A glutamate with a ring of uncharged neighbours marks this site on PraB, the protein activator of alkane oxidation from Legionella. The binder is a nanobody of 119 residues.

Target sequence: MLKKMIMATLCMINLSAYANEDLSCTVEVAVATPPVQFNQNVAFNVTNEFGLSKSLTMFGGKTPQFIDRLPCSPAPLTISATVYSIPTLFQGPAIGQCVLKAGPVILNGSGNSVSVVFPYDFNCPF

Starting nanobody: QVQLVESGGGLVQAGGSLRLSCAASGSIFSKNSMGWYRQAPGKQRELVAAILILGTTIYADSVKGRFTISRDNAKNTVYLQMNSLKPGDTAVYYCNLNYLSDGTLGNYWGQGTQVTVSS

Co-folded model of the target and the binder:
Amino acid sequence: MLKKMIMATLCMINLSAYANEDLSCTVEVAVATPPVQFNQNVAFNVTNEFGLSKSLTMFGGKTPQFIDRLPCSPAPLTISATVYSIPTLFQGPAIGQCVLKAGPVILNGSGNSVSVVFPYDFNCPF
Amino acid sequence: QVQLVESGGGLVQAGGSLRLSCAASGSIFSKNSMGWYRQAPGKQRELVAAILILGTTIYADSVKGRFTISRDNAKNTVYLQMNSLKPGDTAVYYCNLNYLSDGTLGNYWGQGTQVTVSS
Repeated sequence: MLKKMIMATLCMINLSAYANEDLSCTVEVAVATPPVQFNQNVAFNVTNEFGLSKSLTMFGGKTPQFIDRLPCSPAPLTISATVYSIPTLFQGPAIGQCVLKAGPVILNGSGNSVSVVFPYDFNCPF
Repeated sequence: QVQLVESGGGLVQAGGSLRLSCAASGSIFSKNSMGWYRQAPGKQRELVAAILILGTTIYADSVKGRFTISRDNAKNTVYLQMNSLKPGDTAVYYCNLNYLSDGTLGNYWGQGTQVTVSS
């Protein structure tokens, strides 16, 4: 009985150590409409060097949204915005990709967040 | 679970001022964003101003320098001070509140308050 309880306790401690990935971090994303138009959308993408890729697409006129369940870690997050015009039935080409003026973002503390506003926080080559 | 009540709208002469208020009540998560949107007849609703979850303010270009958003967190109230009003500011103004808590999204709208700016 005591060995079983010790083994269960160690497994729970080890599972917590293995699952020490805290997914409580978020990116709040907003589009300013205007100048974003109602017939455009903005695809925000959050990536890191370990294969994280989460995205959220916002049409012009949407209120702030959240990209949630991001790992809280020292690994920098790259935040990009891709702008699309949607005038046709077929997938329209991207107008362009913009990068965050501030560069990569670190969300290391539990429950940490950042807010980014398209276009104001982004450098767009177009 | 959240209710938003706008007040302070009305009829005003061009060049005049109004102050809108929006009181939030109910189960309000402390990390939230609040903002003002407006919709004129026959137009789509557009952003006027917002305070994001970290306190950053955003403004539509058409209102910068004339409108100021502020909030009183103790009262769960957001304000829009509108100065140098123009006929093009005539619209219904809506208050919005957004939050994300433990994977639960909240997005709430007020009923709107009419602002009419006469020449």

Every structure here is predicted, and every binding outcome is computed from those structures rather than measured. Numbering runs sequentially along each chain, not by an antibody scheme. Each variant mutates the parent, the best nanobody so far.

The glutamate, target E28, initially hydrogen bonds to binder S33 and the backbone of binder I53. CDR2 covers the neighbouring strands, CDR3 reaches target F66 and D68, and the framework rests against target T63.

## Position 58

Probably, I to L at position 58 leaves the binder holding the target less tightly. This CDR2 residue keeps its contact with target V117 and adds Y120, but framework E46 and L47 lose their hold on target residues 32 to 34. The altered branching may shift the framework.

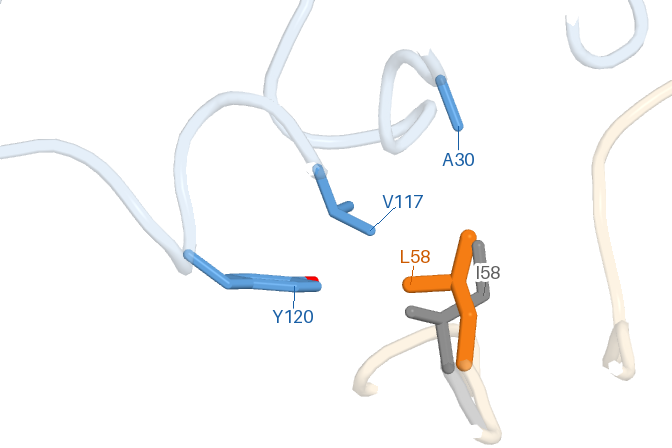
I to L at 58 near target V117 and Y120, with the old side chain gray, the new orange and the target blue. In every panel, a dashed line is a polar contact in that particular model; the discussion ignores those that don't recur across predictions.

## Position 107

It seems that N to D at position 107 is unfavorable to predicted binding. Either side chain only grazes target T63 from CDR3, and binder Y59 gains a backbone hydrogen bond to target Y120. These contacts do not explain the loss.

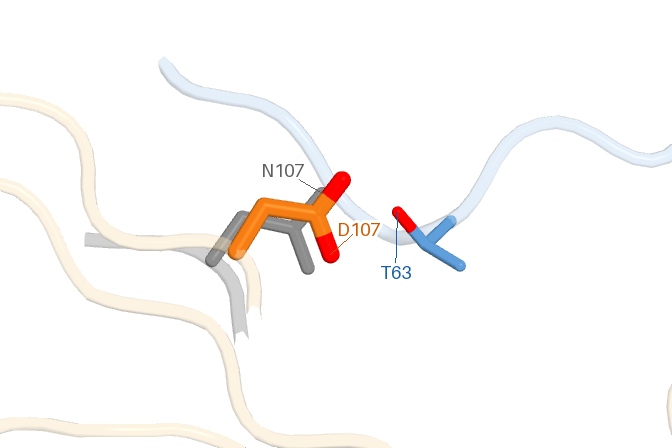
N to D at 107 beside target T63.

## Position 53

I to V at position 53 is predicted to be highly detrimental, yielding no reliable complex. In CDR2, the isoleucine lies against target E28 and F66. Valine, one carbon shorter, may underfill that space.

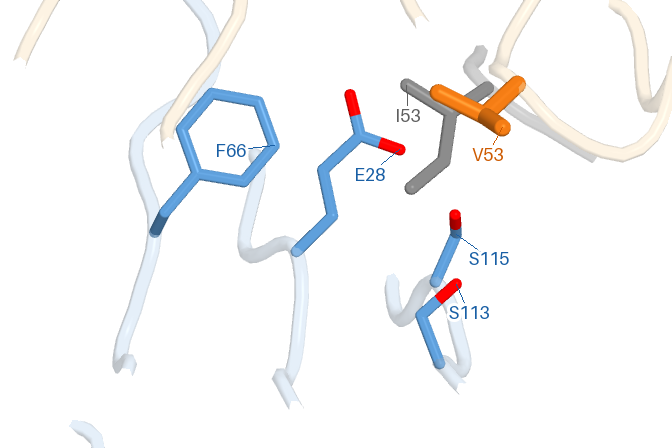
I to V at 53, overlaid on the parent's pose near target E28 and F66.

## Positions 33 and 53

Together, S to R at position 33 and I to L at position 53 probably weaken binding greatly, and the model cannot place the binder with confidence. Both original residues engage target E28. Arginine offers a complementary charge but may be too long for this CDR1 position, although neither mutation is tested alone.

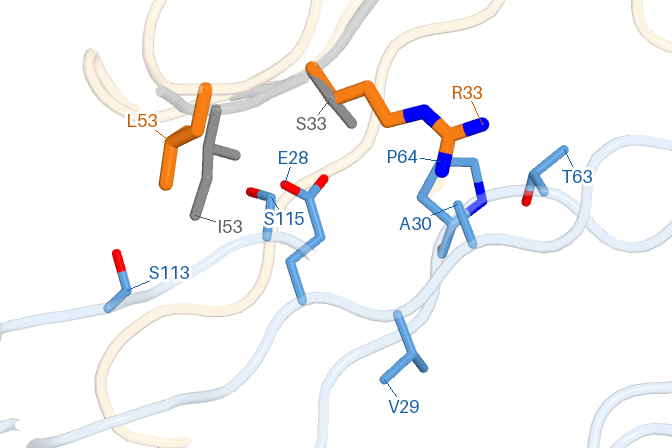
S to R at 33 and I to L at 53, overlaid on the parent's pose near target E28 and P64.

## Positions 58 and 96

I to F at position 58 with N to Q at position 96 seems very unfavorable, leaving no dependable predicted complex. The original residues contact target V117 and T63, respectively. Both replacements are larger, and either could crowd the interface.

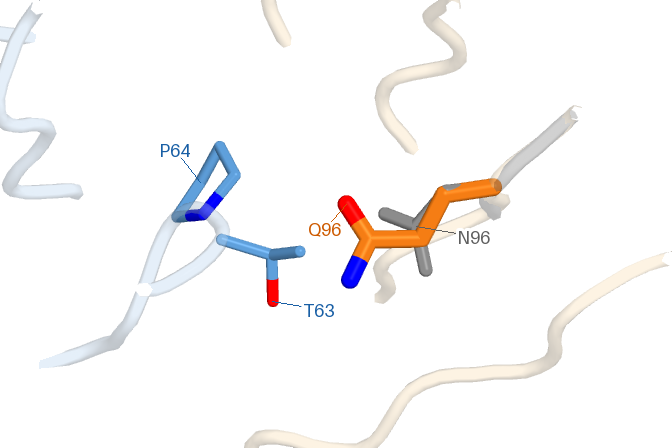
N to Q at 96, overlaid on the parent's pose near target T63 and P64.

## Positions 105 and 107

L to N at position 105 with N to D at position 107 is predicted to benefit binding. Whereas L105 only brushes target F66, asparagine nestles against Q65 and F66 and hydrogen bonds to the F66 backbone. D107 now hydrogen bonds to target T63. Since D107 alone fares worse, the gain appears to need N105, whose amide can pair with exposed backbone. This variant becomes the parent.

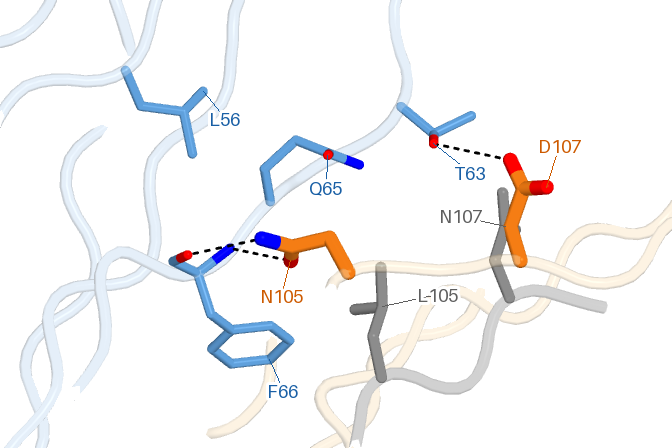
L to N at 105 and N to D at 107 near target T63, Q65 and F66.

## Position 98

Probably, N to M at position 98 loosens binding considerably. Methionine extends this CDR3 contact from target P64 to Q65 and F66, while binder N105 loses Q65 and binder K31 loses target T26. The longer side chain may displace useful neighbours.

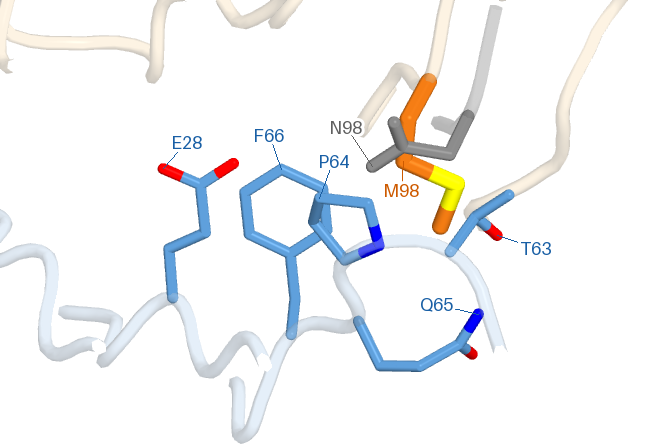
N to M at 98 near target P64, Q65 and F66.

## Position 54

In the parent, L to T at position 54 seems favorable to predicted binding. The CDR2 leucine only skims target S113 to S115, whereas threonine settles against V114 and S115 and hydrogen bonds to S115. Binder N98 also gains a hydrogen bond to target T63. A small hydroxyl side chain plausibly suits this serine-rich strand, and T54 is carried forward.

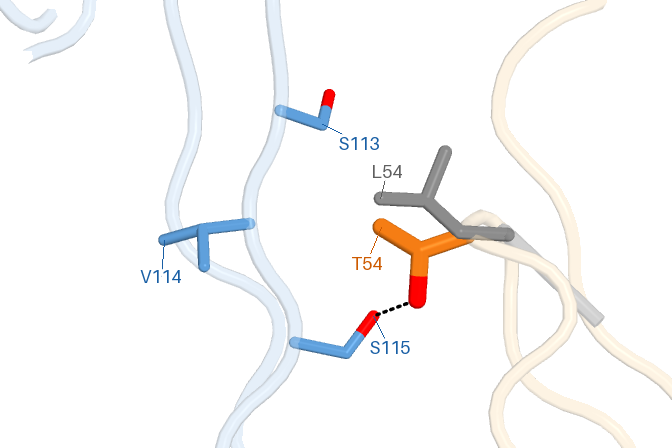
L to T at 54 beside target S113, V114 and S115.

## Positions 54 and 58

T to Q at position 54 with I to E at position 58 is predicted to be severely detrimental, and no credible complex emerges. Glutamine may overshoot target S115, while glutamate puts a charge where isoleucine meets the nonpolar target V117. Either could be responsible.

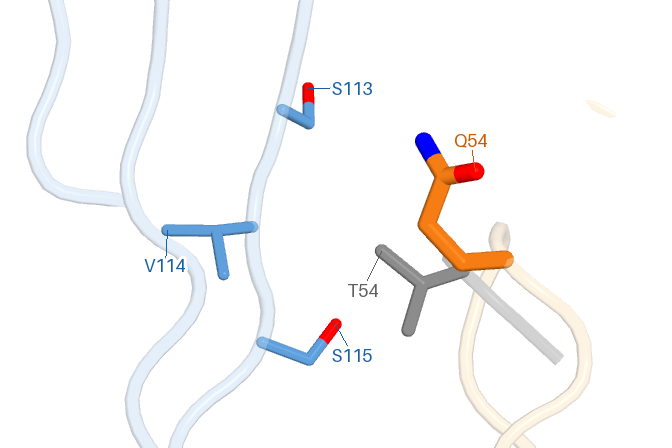
T to Q at 54, overlaid on the parent's pose near target S113 to S115.

## Positions 53 and 100

Probably, I to L at position 53 with L to V at position 100 tightens binding. L53 keeps the backbone hydrogen bond to target E28 and the F66 contact, but trades packing against E28 for S113. V100, in CDR3, still meets target F66 and D68. Nearby, binder T54 adds a backbone hydrogen bond to target S115, and binder D102 forms a salt bridge with target R69.

Credit cannot be divided, but both mutations enter the parent. The tolerance of L53 here suggests that R33 caused the earlier pair's loss.

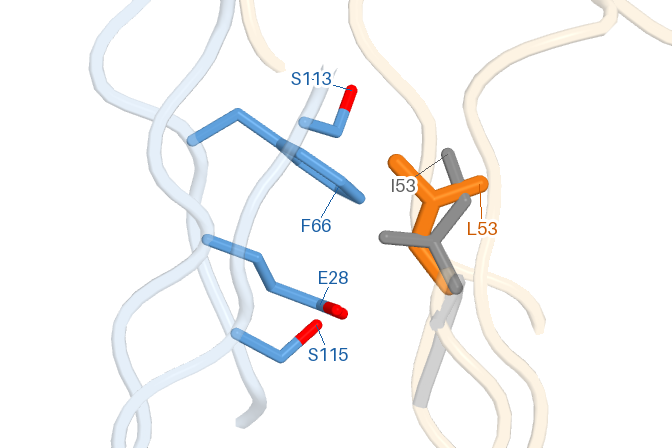
I to L at 53 among target E28, F66, S113 and S115.

## Position 52

It seems that Y in place of L at position 52 is strongly unfavorable to predicted binding. Tyrosine retains this CDR2 position's contacts with target E28, P64 and S115, adds F66, and hydrogen bonds to the backbone of target V29 and Q65. However, binder S33 and L53 both lose their hydrogen bonds to E28. The ring apparently makes room at the expense of more valuable interactions.

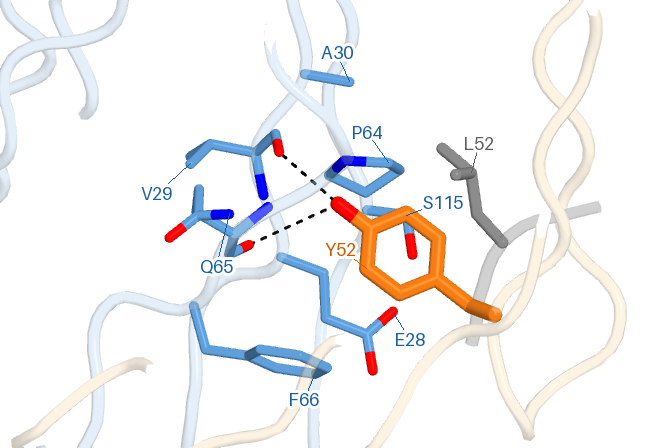
L to Y at 52 near target E28, V29, P64 and Q65.

## Positions 31 and 105

K to L at position 31 with N to F at position 105 is predicted to harm binding greatly. In CDR1, K31 hydrogen bonds to target T26 and the S24 backbone, whereas leucine makes only glancing contact. F105 still touches target F66 but loses Q65 and the backbone hydrogen bond. Both changes remove polar groups, so either may contribute.

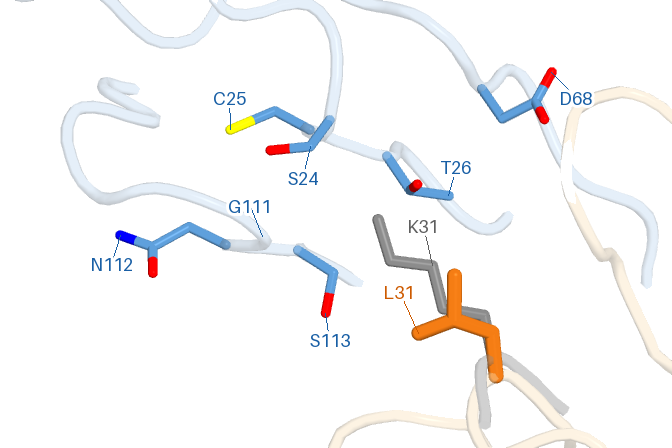
K to L at 31 near target S24 and T26.

## Positions 98 and 101

N to L at position 98 with S to N at position 101 probably weakens binding sharply, leaving the placement uncertain. Leucine cannot reproduce the N98 hydrogen bond to target T63, while S101 has little contact with target D68 to lose. The methionine result also points toward position 98, without proving it responsible here.

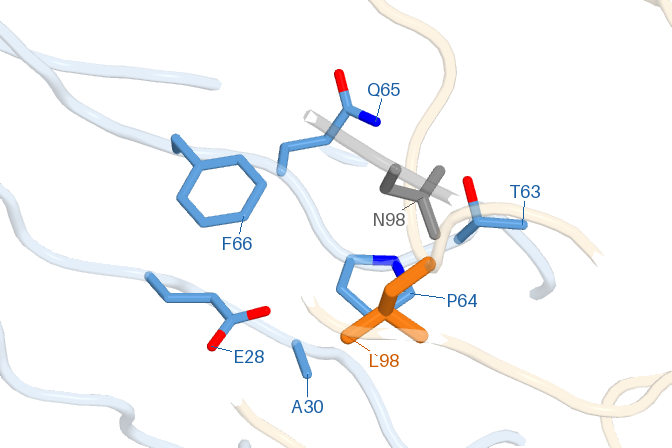
N to L at 98, overlaid on the parent's pose near target T63 and P64.

## Positions 32 and 52

N to V at position 32 with L to T at position 52 seems unfavorable to predicted binding. CDR1 position 32 remains at the fringe of target F66. T52 keeps target E28 and S115 but loses P64, and binder K31 loses its hydrogen bond to target T26. Threonine may be too short, though its effect is not isolated.

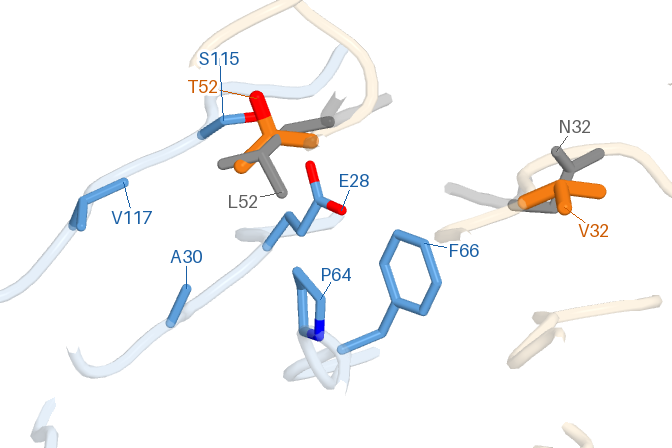
L to T at 52 and N to V at 32 near target E28, P64 and F66.

## Position 100

V to W at position 100 is predicted to be detrimental. Tryptophan keeps target F66 and D68 and adds a hydrogen bond to D68. Yet the salt bridge from binder D102 to target R69 disappears, as does the backbone hydrogen bond from binder T54 to target S115. The bulky ring may unsettle the loops.

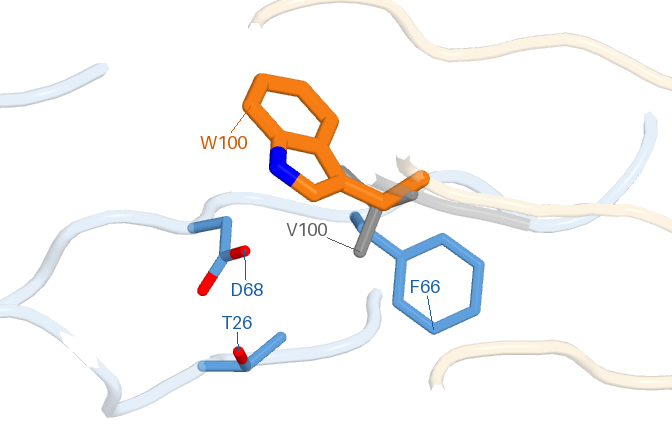
V to W at 100 near target F66 and D68.

## Positions 52 and 54

Probably, L to K at position 52 with T to Q at position 54 leaves binding far weaker, and no trustworthy complex is found. Lysine could pair with target E28 but brings charge into the space beside P64. Glutamine replaces the threonine fitted to target S115. Their effects cannot be separated.

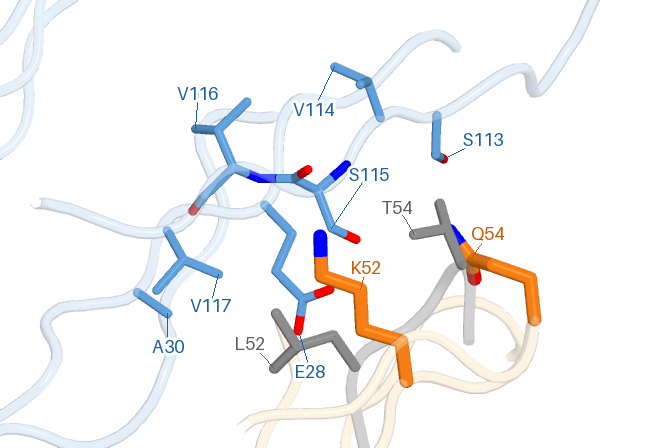
L to K at 52 and T to Q at 54, overlaid on the parent's pose near target E28 and S115.

## Positions 52 and 96

L to R at position 52 with N to L at position 96 seems highly unfavorable, again giving no convincing predicted complex. Arginine may crowd the space around target E28 and P64, while leucine removes a polar CDR3 neighbour of target T63. Either could account for the loss.

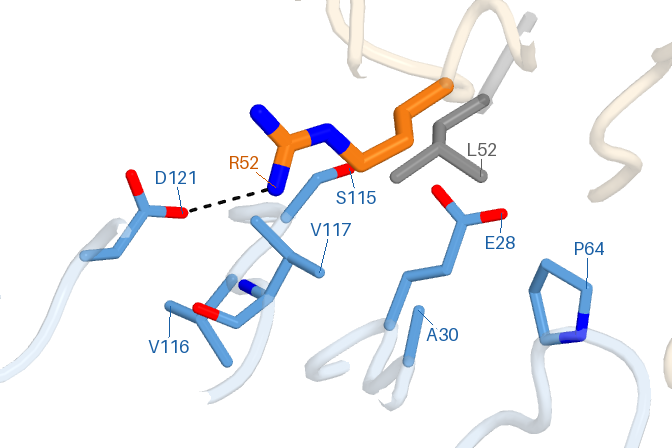
L to R at 52, overlaid on the parent's pose near target E28 and P64.

## What the target favors

The best design carries L53, T54, V100, N105 and D107. Its modelled interface is confident, and it is predicted to bind far better than the starting nanobody.

Final nanobody: QVQLVESGGGLVQAGGSLRLSCAASGSIFSKNSMGWYRQAPGKQRELVAAILLTGTTIYADSVKGRFTISRDNAKNTVYLQMNSLKPGDTAVYYCNLNYVSDGTNGDYWGQGTQVTVSS

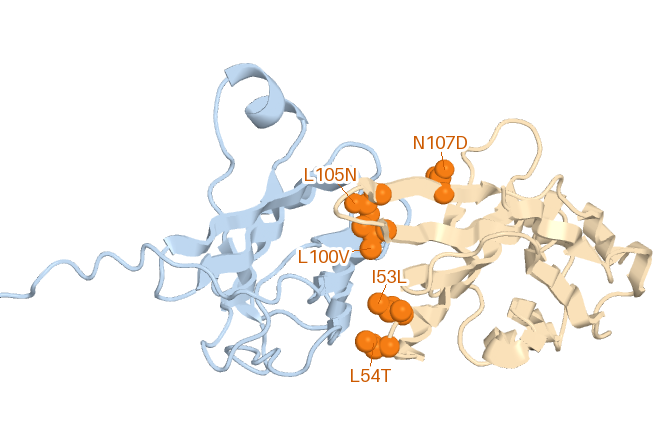
The final complex, with the target pale blue, the binder pale orange and the changed side chains as orange spheres.

The predictions favor preserving the hydrogen bonds from binder S33 and the position 53 backbone to target E28, with leucines at binder positions 52 and 53 and isoleucine at 58 against target V117. Compact polar residues suit the surroundings: binder T54 against target S115, N96 and N98 against T63, and N105 against the F66 backbone. At the edges, binder K31 engages target T26, and a small V100 accompanies the salt bridge from binder D102 to target R69.

They disfavor valine at binder position 53, methionine at 98 and large rings at 52 or 100, where extra contacts come at a cost to others. Long positive side chains near target E28 also fare poorly, although they are tested only alongside other mutations.